User: The target is the chemotaxis protein CheX from Eubacteriales: MNLRIQEVFLLLIDQVLKDVTDQVGGIRLYRNDTLPSGEVCTMHATFEGGYHATLVLCAELPLLTRLAQRMLQQEHVSAQDIEDLAKEYFNVICGHIAVGLFRAEHISSRFSVPHASVGSYTPEKDTDAQSVLNYVSDQNENAQIIHCVLNESKSIKE
The starting nanobody is: QVQLVESGGGLVQPGGRLRLSCAASGFGSNSKLVQWYRQSPGTERELVAAIVVLDGFSDYGDSVKGRFTISRDNAKTTVYLEMNSLKPEDTATYYCSAQYRGNEYWGRGTQVTVSS

The predicted pose of the binder on its target:
Amino acid sequence: MNLRIQEVFLLLIDQVLKDVTDQVGGIRLYRNDTLPSGEVCTMHATFEGGYHATLVLCAELPLLTRLAQRMLQQEHVSAQDIEDLAKEYFNVICGHIAVGLFRAEHISSRFSVPHASVGSYTPEKDTDAQSVLNYVSDQNENAQIIHCVLNESKSIKE
Amino acid sequence: QVQLVESGGGLVQPGGRLRLSCAASGFGSNSKLVQWYRQSPGTERELVAAIVVLDGFSDYGDSVKGRFTISRDNAKTTVYLEMNSLKPEDTATYYCSAQYRGNEYWGRGTQVTVSS
């Protein structure tokens, strides 16, 4: 049923976010209730195919700066580097979720081009289908991932 | 430009092995998701294996788990499907596809035939 797949998706999100962040950046994330604040990098993609949902990851800029430094193995990273590496990082997260859905539910899925932008944190308006997970890093940087189930009825022109 | 080319198909006896290759060119990074599908005439395409090329994270469909292995080369430009203990039921056209930056790319396929 749709709710069962949604529960699996939420479990995959949590596991994948922690595992990929540690794997690519050596950064540990823990569940927490503290929201991001200040400047954040917001990453966004849409899943289609066997499961339809929007996934948004919002992380405080110091977290993404550290991640970019580790991915490039450089101390200096530009704002453009941070945005580019945020897109690559989120693309890996989405890829792991897609493989995980295939493993867990035999669902073939695809995801849109990850979009990333830097700006001030703004809490998003809640929707009935929205699920929110909050995280803190090993250096007290906050992140938030938001999952919204999409209605399958329209979509995108075909 | 972006291109996927499969190779390595052929005729093999039951219990045999084959190694398929999917050569990927024109991609700007290694963050792509590559999938192997197969299709027999009159059936729908079946996803048999998937790999996140950047880190090698992968999994398999139940019908091939334990017999097939998906991997990639060190340069991450070629994805392989090692097929062992082949059965007549594995007879199909095998396609690789890549999901990269929101687009889906397909190769033209390579035929695998398992028969005595």
How does it sit on the target?

Advisor: It lies across CheX helices and a neighboring strand. Numbering runs sequentially along each chain, without an antibody scheme. In CDR1, S29 and S31 hydrogen-bond to CheX E88. In CDR2, V52, D55 and F57 gather around CheX H96, while D59 forms a salt bridge with CheX R103. Q99 in CDR3 meets the strand at CheX R110 and F111, and the framework reaches CheX F102, H106 and S108. All structures and outcomes here are computed, not measured.

User: Does Q35K hurt the nanobody's binding?

Advisor: Yes, it is predicted to hurt binding. Q35 in CDR1 only grazes CheX S109, and with lysine the nanobody has no reliable placement. So light a contact doesn't explain the loss. The start remains the baseline, the best design so far.

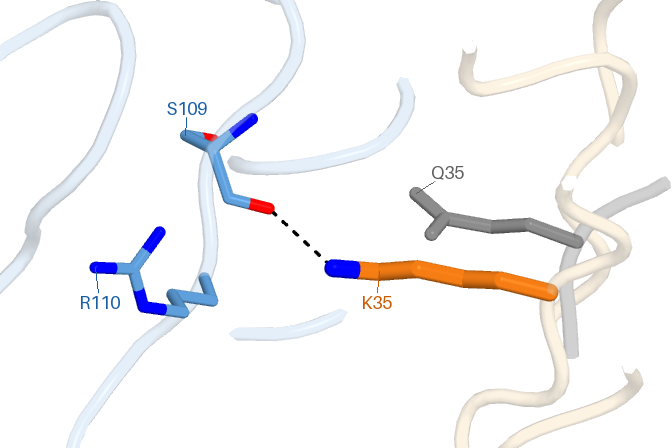
Q35K near CheX S109 and R110, with the old side chain gray, the new one orange and target residues blue. In every panel, a dashed line is a polar contact in that particular model; some don't hold up in repeat predictions, and the text doesn't count them.

User: Briefly: K32Y and binding?

Advisor: Predicted binding improves, so K32Y joins the baseline. K32 in CDR1 has no lasting contact, and tyrosine just brushes CheX N91. Elsewhere, S31 settles against CheX E88, Q35 hydrogen-bonds to the CheX S109 backbone, and D55 bonds to CheX Q23, though D62 loses its bond to CheX H106. The benefit may be indirect, through better-seated loops.

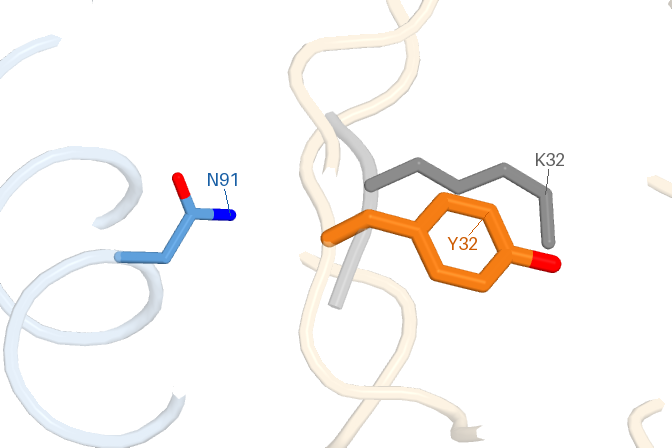
K32Y beside CheX N91.

User: I'm worried Q35E might wreck binding. Should I be?

Advisor: Yes, binding is predicted to worsen. The hydrogen bond to the CheX S109 backbone fades to a faint touch. Glutamine can donate a hydrogen bond and charged glutamate cannot, which may explain it.

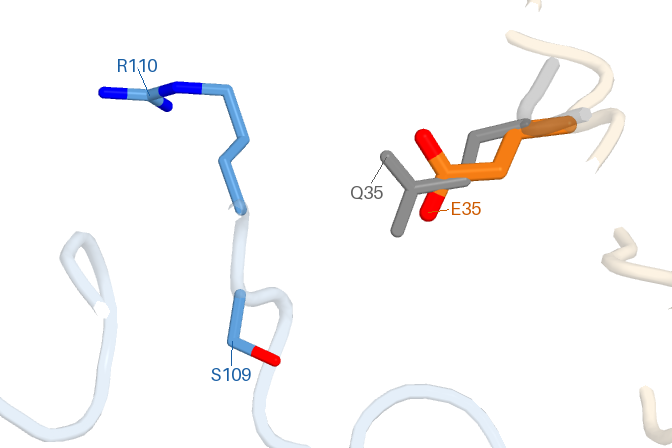
Q35E with CheX S109 and R110.

User: Does S29G improve complementarity at the interface?

Advisor: No, modelled binding worsens. S29 in CDR1 hydrogen-bonds to CheX E88, while glycine holds no steady contact. D62 regains its bond to CheX H106, apparently too little to replace the hydroxyl.

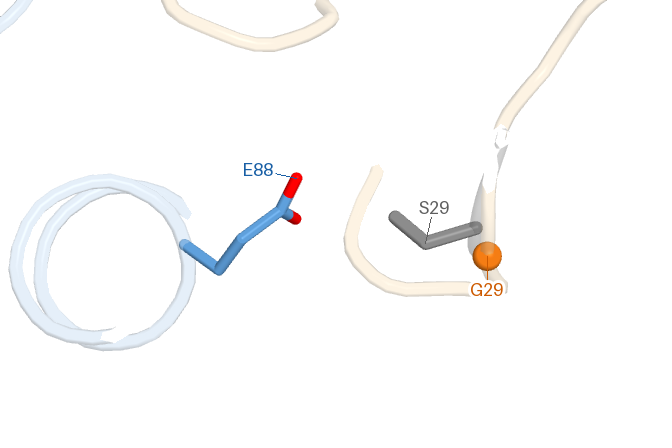
S29G beside CheX E88.

User: Is the D55L mutant predicted to be an improvement on the baseline?

Advisor: No, it is a large predicted step backward. D55 in CDR2 hydrogen-bonds to CheX Q23 and H96, and the mutant cannot be placed with confidence. Leucine is similar in shape but nonpolar, suggesting that those bonds matter.

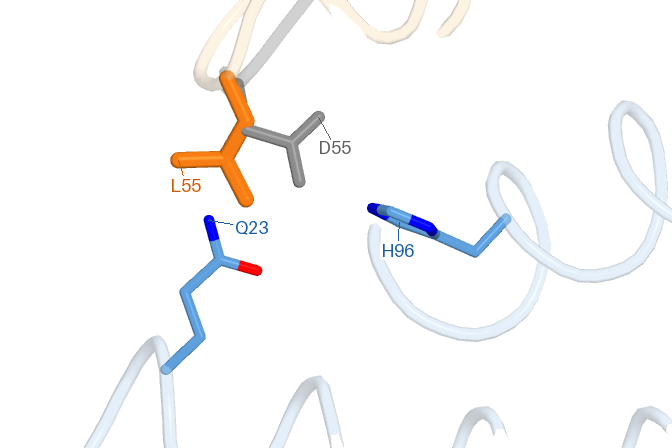
D55L with CheX Q23 and H96.

User: Quick question: does E104K make it bind better?

Advisor: No, it is expected to bind far worse. E104 in CDR3 rests against CheX R110 in a salt bridge. Lysine finds no stable partner, probably because the positive charges repel, and Q35 also loses its bond to CheX S109.

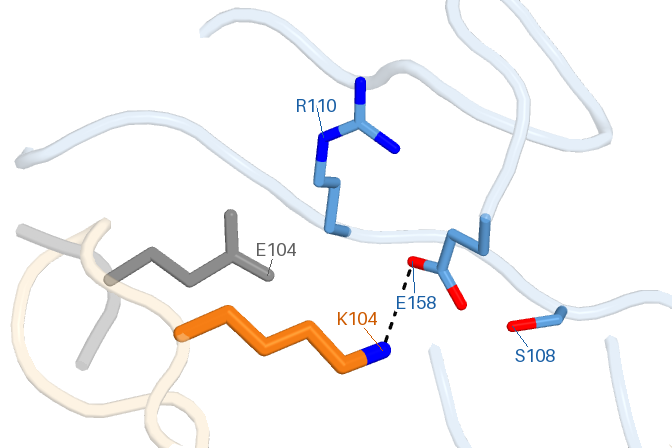
E104K with CheX S108, R110 and E158.

User: Do D55R and G102A together hurt binding?

Advisor: Yes, predicted binding suffers badly. In the baseline, D55 bonds to CheX Q23 and H96, while G102 in CDR3 skims CheX N91 and S112 through P114. The mutant has no dependable pose. Losing aspartate is a plausible cause, given D55L, but this pair doesn't separate the changes.

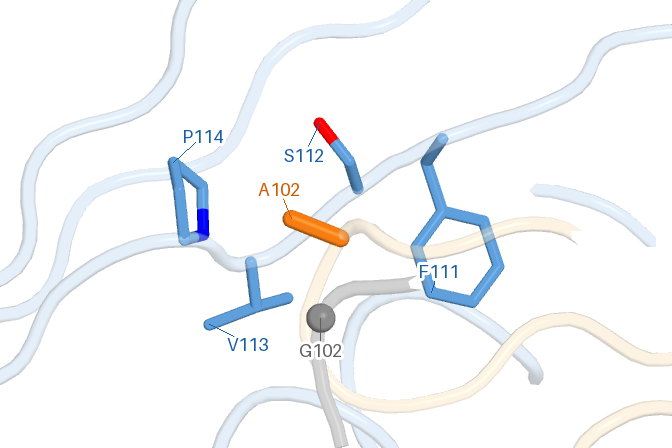
G102A alongside CheX F111, S112, V113 and P114.

User: Briefly: D55H and binding?

Advisor: It sharply impairs computed binding. How this mutant sits is uncertain. Histidine can hydrogen-bond, yet fares poorly like leucine, so the site at CheX Q23 and H96 seems to prefer a short, negatively charged side chain.

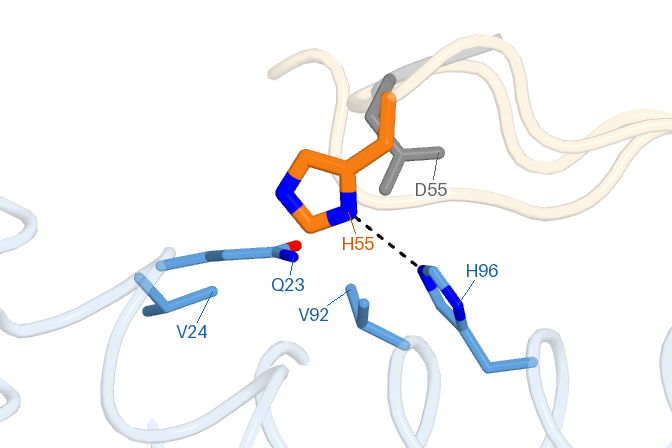
D55H among CheX Q23, V24, V92 and H96.

User: Should I worry that A50Y might wreck binding?

Advisor: Yes, binding is predicted to be far worse. A50 in CDR2 lightly touches CheX V99 and F102, and with tyrosine no convincing arrangement emerges. There is probably too little room for a ring.

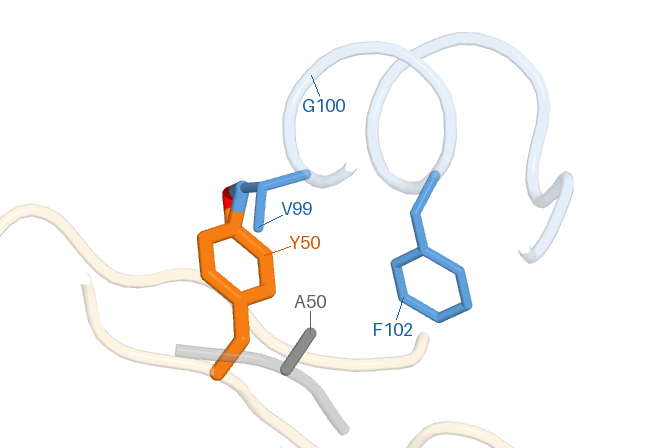
A50Y near CheX V99, G100 and F102.

User: Does L33N improve complementarity with the target?

Advisor: No, predicted binding is about the same, so the baseline keeps leucine. L33 in CDR1 lies against CheX G95, whereas asparagine hydrogen-bonds to the side chain and backbone of CheX N91. D59 gains a bond to the CheX R103 backbone and D62 to CheX H106, but S31, Q35 and D55 lose theirs to CheX N91, S109 and Q23, respectively. The trades appear to cancel.

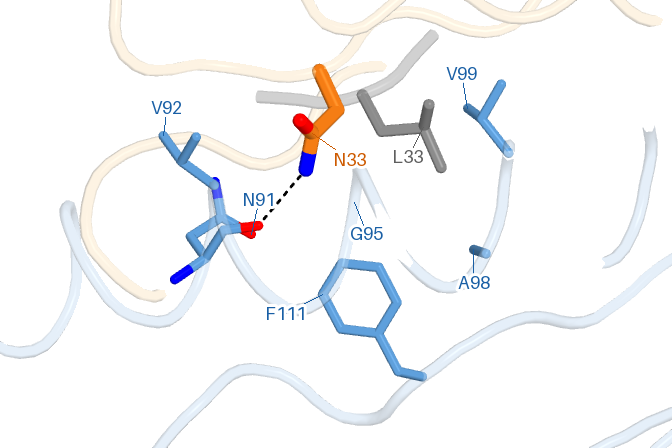
L33N with nearby CheX residues, including N91, G95 and F111.

User: Would the mutant with F57Y and D59Y improve on the baseline?

Advisor: No, it is predicted to be a major step backward. In CDR2, F57 covers CheX H96, V99 and R103, and D59 pairs with that arginine. The mutant's placement is unresolved. Added bulk may crowd this patch, though neither change can be blamed alone.

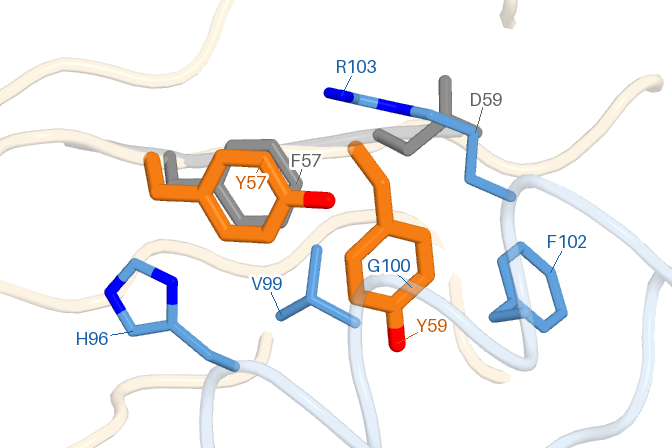
F57Y and D59Y with CheX H96, V99, F102 and R103.

User: Quick one: do Y32R and L33Y make it bind better?

Advisor: No, modelled binding drops. Arginine at 32 brushes CheX N91 much as tyrosine does. Y33 reaches beyond CheX G95 to A98, V99 and F111, and the nanobody's R101 meets CheX D84. However, L54 leaves CheX V92, and Q35 and D55 lose their bonds to CheX S109 and Q23. More local contact may come at the expense of the surrounding fit.

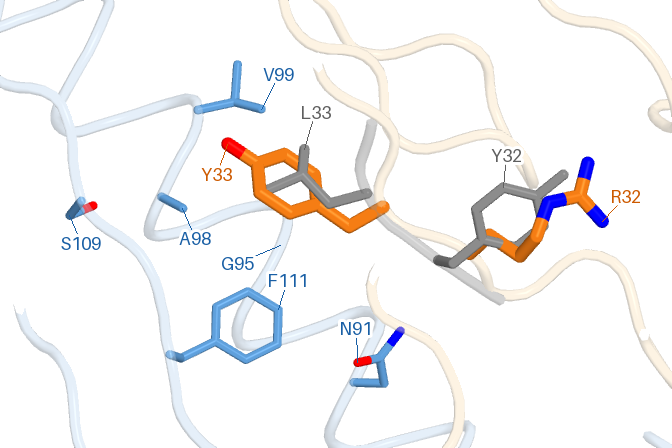
Y32R and L33Y with CheX residues including N91, G95, A98, V99 and F111.

User: Does G28T hurt binding?

Advisor: No, it is predicted to help, and G28T enters the baseline. Neither residue at this CDR1 position keeps a contact with CheX, so contacts don't explain the gain. Threonine might make the loop less floppy.

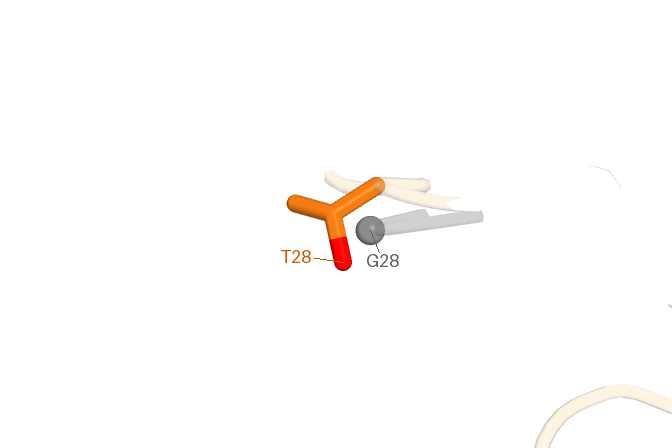
G28T, with no CheX residue close enough to be drawn.

User: Briefly: S31T plus Q35L, and binding?

Advisor: Together they greatly impair predicted binding. Like serine, T31 sits against CheX E88 and bonds through its backbone to CheX N91; it also hydrogen-bonds to that glutamate and touches CheX V92. L35, however, loses the bond to CheX S109, and the salt bridge from E104 to CheX R110 disappears. The other changes at 35 make Q35L the likelier cause, although it isn't isolated here.

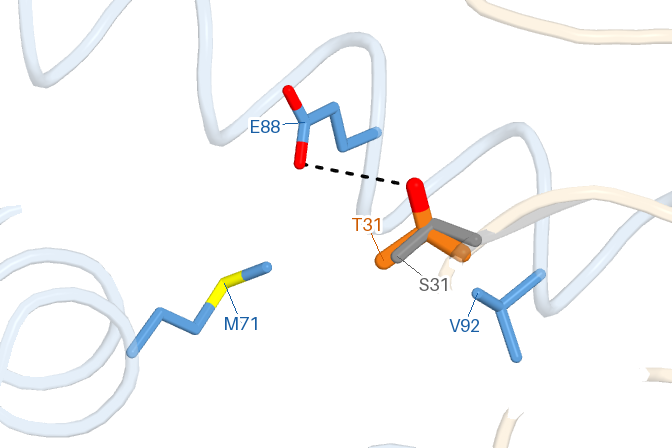
S31T near CheX M71, E88 and V92.

User: I'm worried D59G with G102A might wreck binding. Should I be?

Advisor: No, the pair is expected to enhance it greatly, and both join the baseline. G59 gives up the salt bridge to CheX R103 and only skims CheX V99, F102 and R103. A102 keeps the backbone hydrogen bond that G102 by now makes with CheX V113, and adds packing against CheX P114. Nearby, Y100 gains packing and a bond with CheX E88, and R101 bonds to the CheX D84 backbone.

Alanine may steady CDR3 while glycine makes room in CDR2, but their shares are unknown. G102A is evidently tolerable here, which points toward D55R in the earlier pairing.

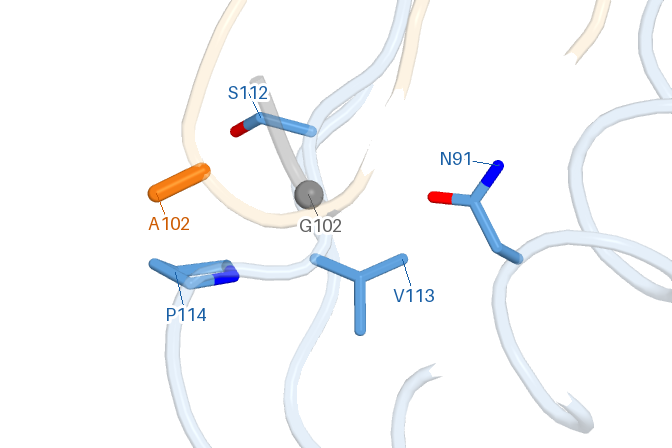
G102A with CheX N91, S112, V113 and P114.

User: Does R101L improve complementarity at the interface?

Advisor: No, computed binding is essentially unchanged, so arginine stays. R101 in CDR3 forms a salt bridge with CheX E88 and bonds to the CheX D84 backbone, but lies near the positive CheX K87. Leucine instead packs against CheX K87, E88 and N91, and the backbone bonds to CheX N91 and V113 persist. Packing and relief from repulsion may offset the lost polar contacts.

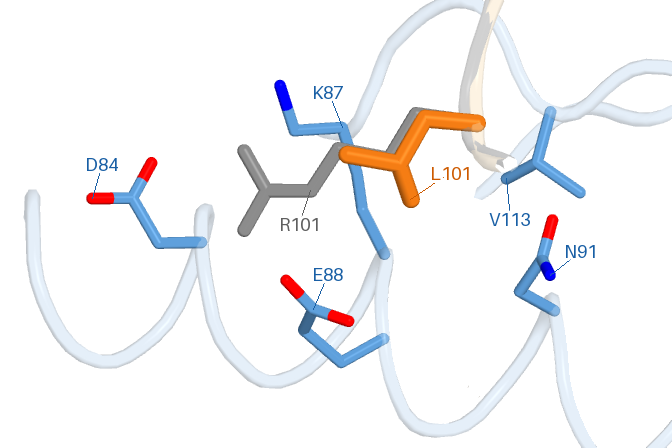
R101L among CheX D84, K87, E88, N91 and V113.

User: Which design ranks highest overall?

Advisor: The one carrying G28T, K32Y, D59G and G102A. It is predicted to bind far better than the start, with a confidently modelled interface.

Its sequence is: QVQLVESGGGLVQPGGRLRLSCAASGFTSNSYLVQWYRQSPGTERELVAAIVVLDGFSGYGDSVKGRFTISRDNAKTTVYLEMNSLKPEDTATYYCSAQYRANEYWGRGTQVTVSS

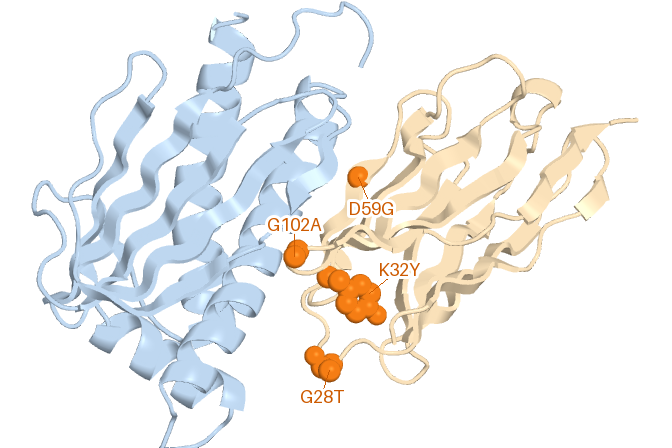
The whole final complex, with CheX pale blue, the nanobody pale orange and side chains that differ from the start as orange spheres.

User: What does CheX want from a binder?

Advisor: The predictions favor specific polar partners: aspartate at 55 for CheX Q23 and H96, glutamate at 104 for CheX R110, glutamine at 35 for the CheX S109 backbone, and a hydroxyl at 29 for CheX E88. Nonpolar L33, V52, L54 and F57 cover the helical face, while the CDR3 backbone bonds to CheX N91 and V113.

They also favor threonine at 28 and tyrosine at 32, perhaps for loop shape, and glycine at 59 together with alanine at 102. There is some latitude for asparagine at 33 or leucine at 101. They disfavor a large ring at 50, paired tyrosines at 57 and 59, a positive charge facing CheX R110, and giving up D55 or Q35.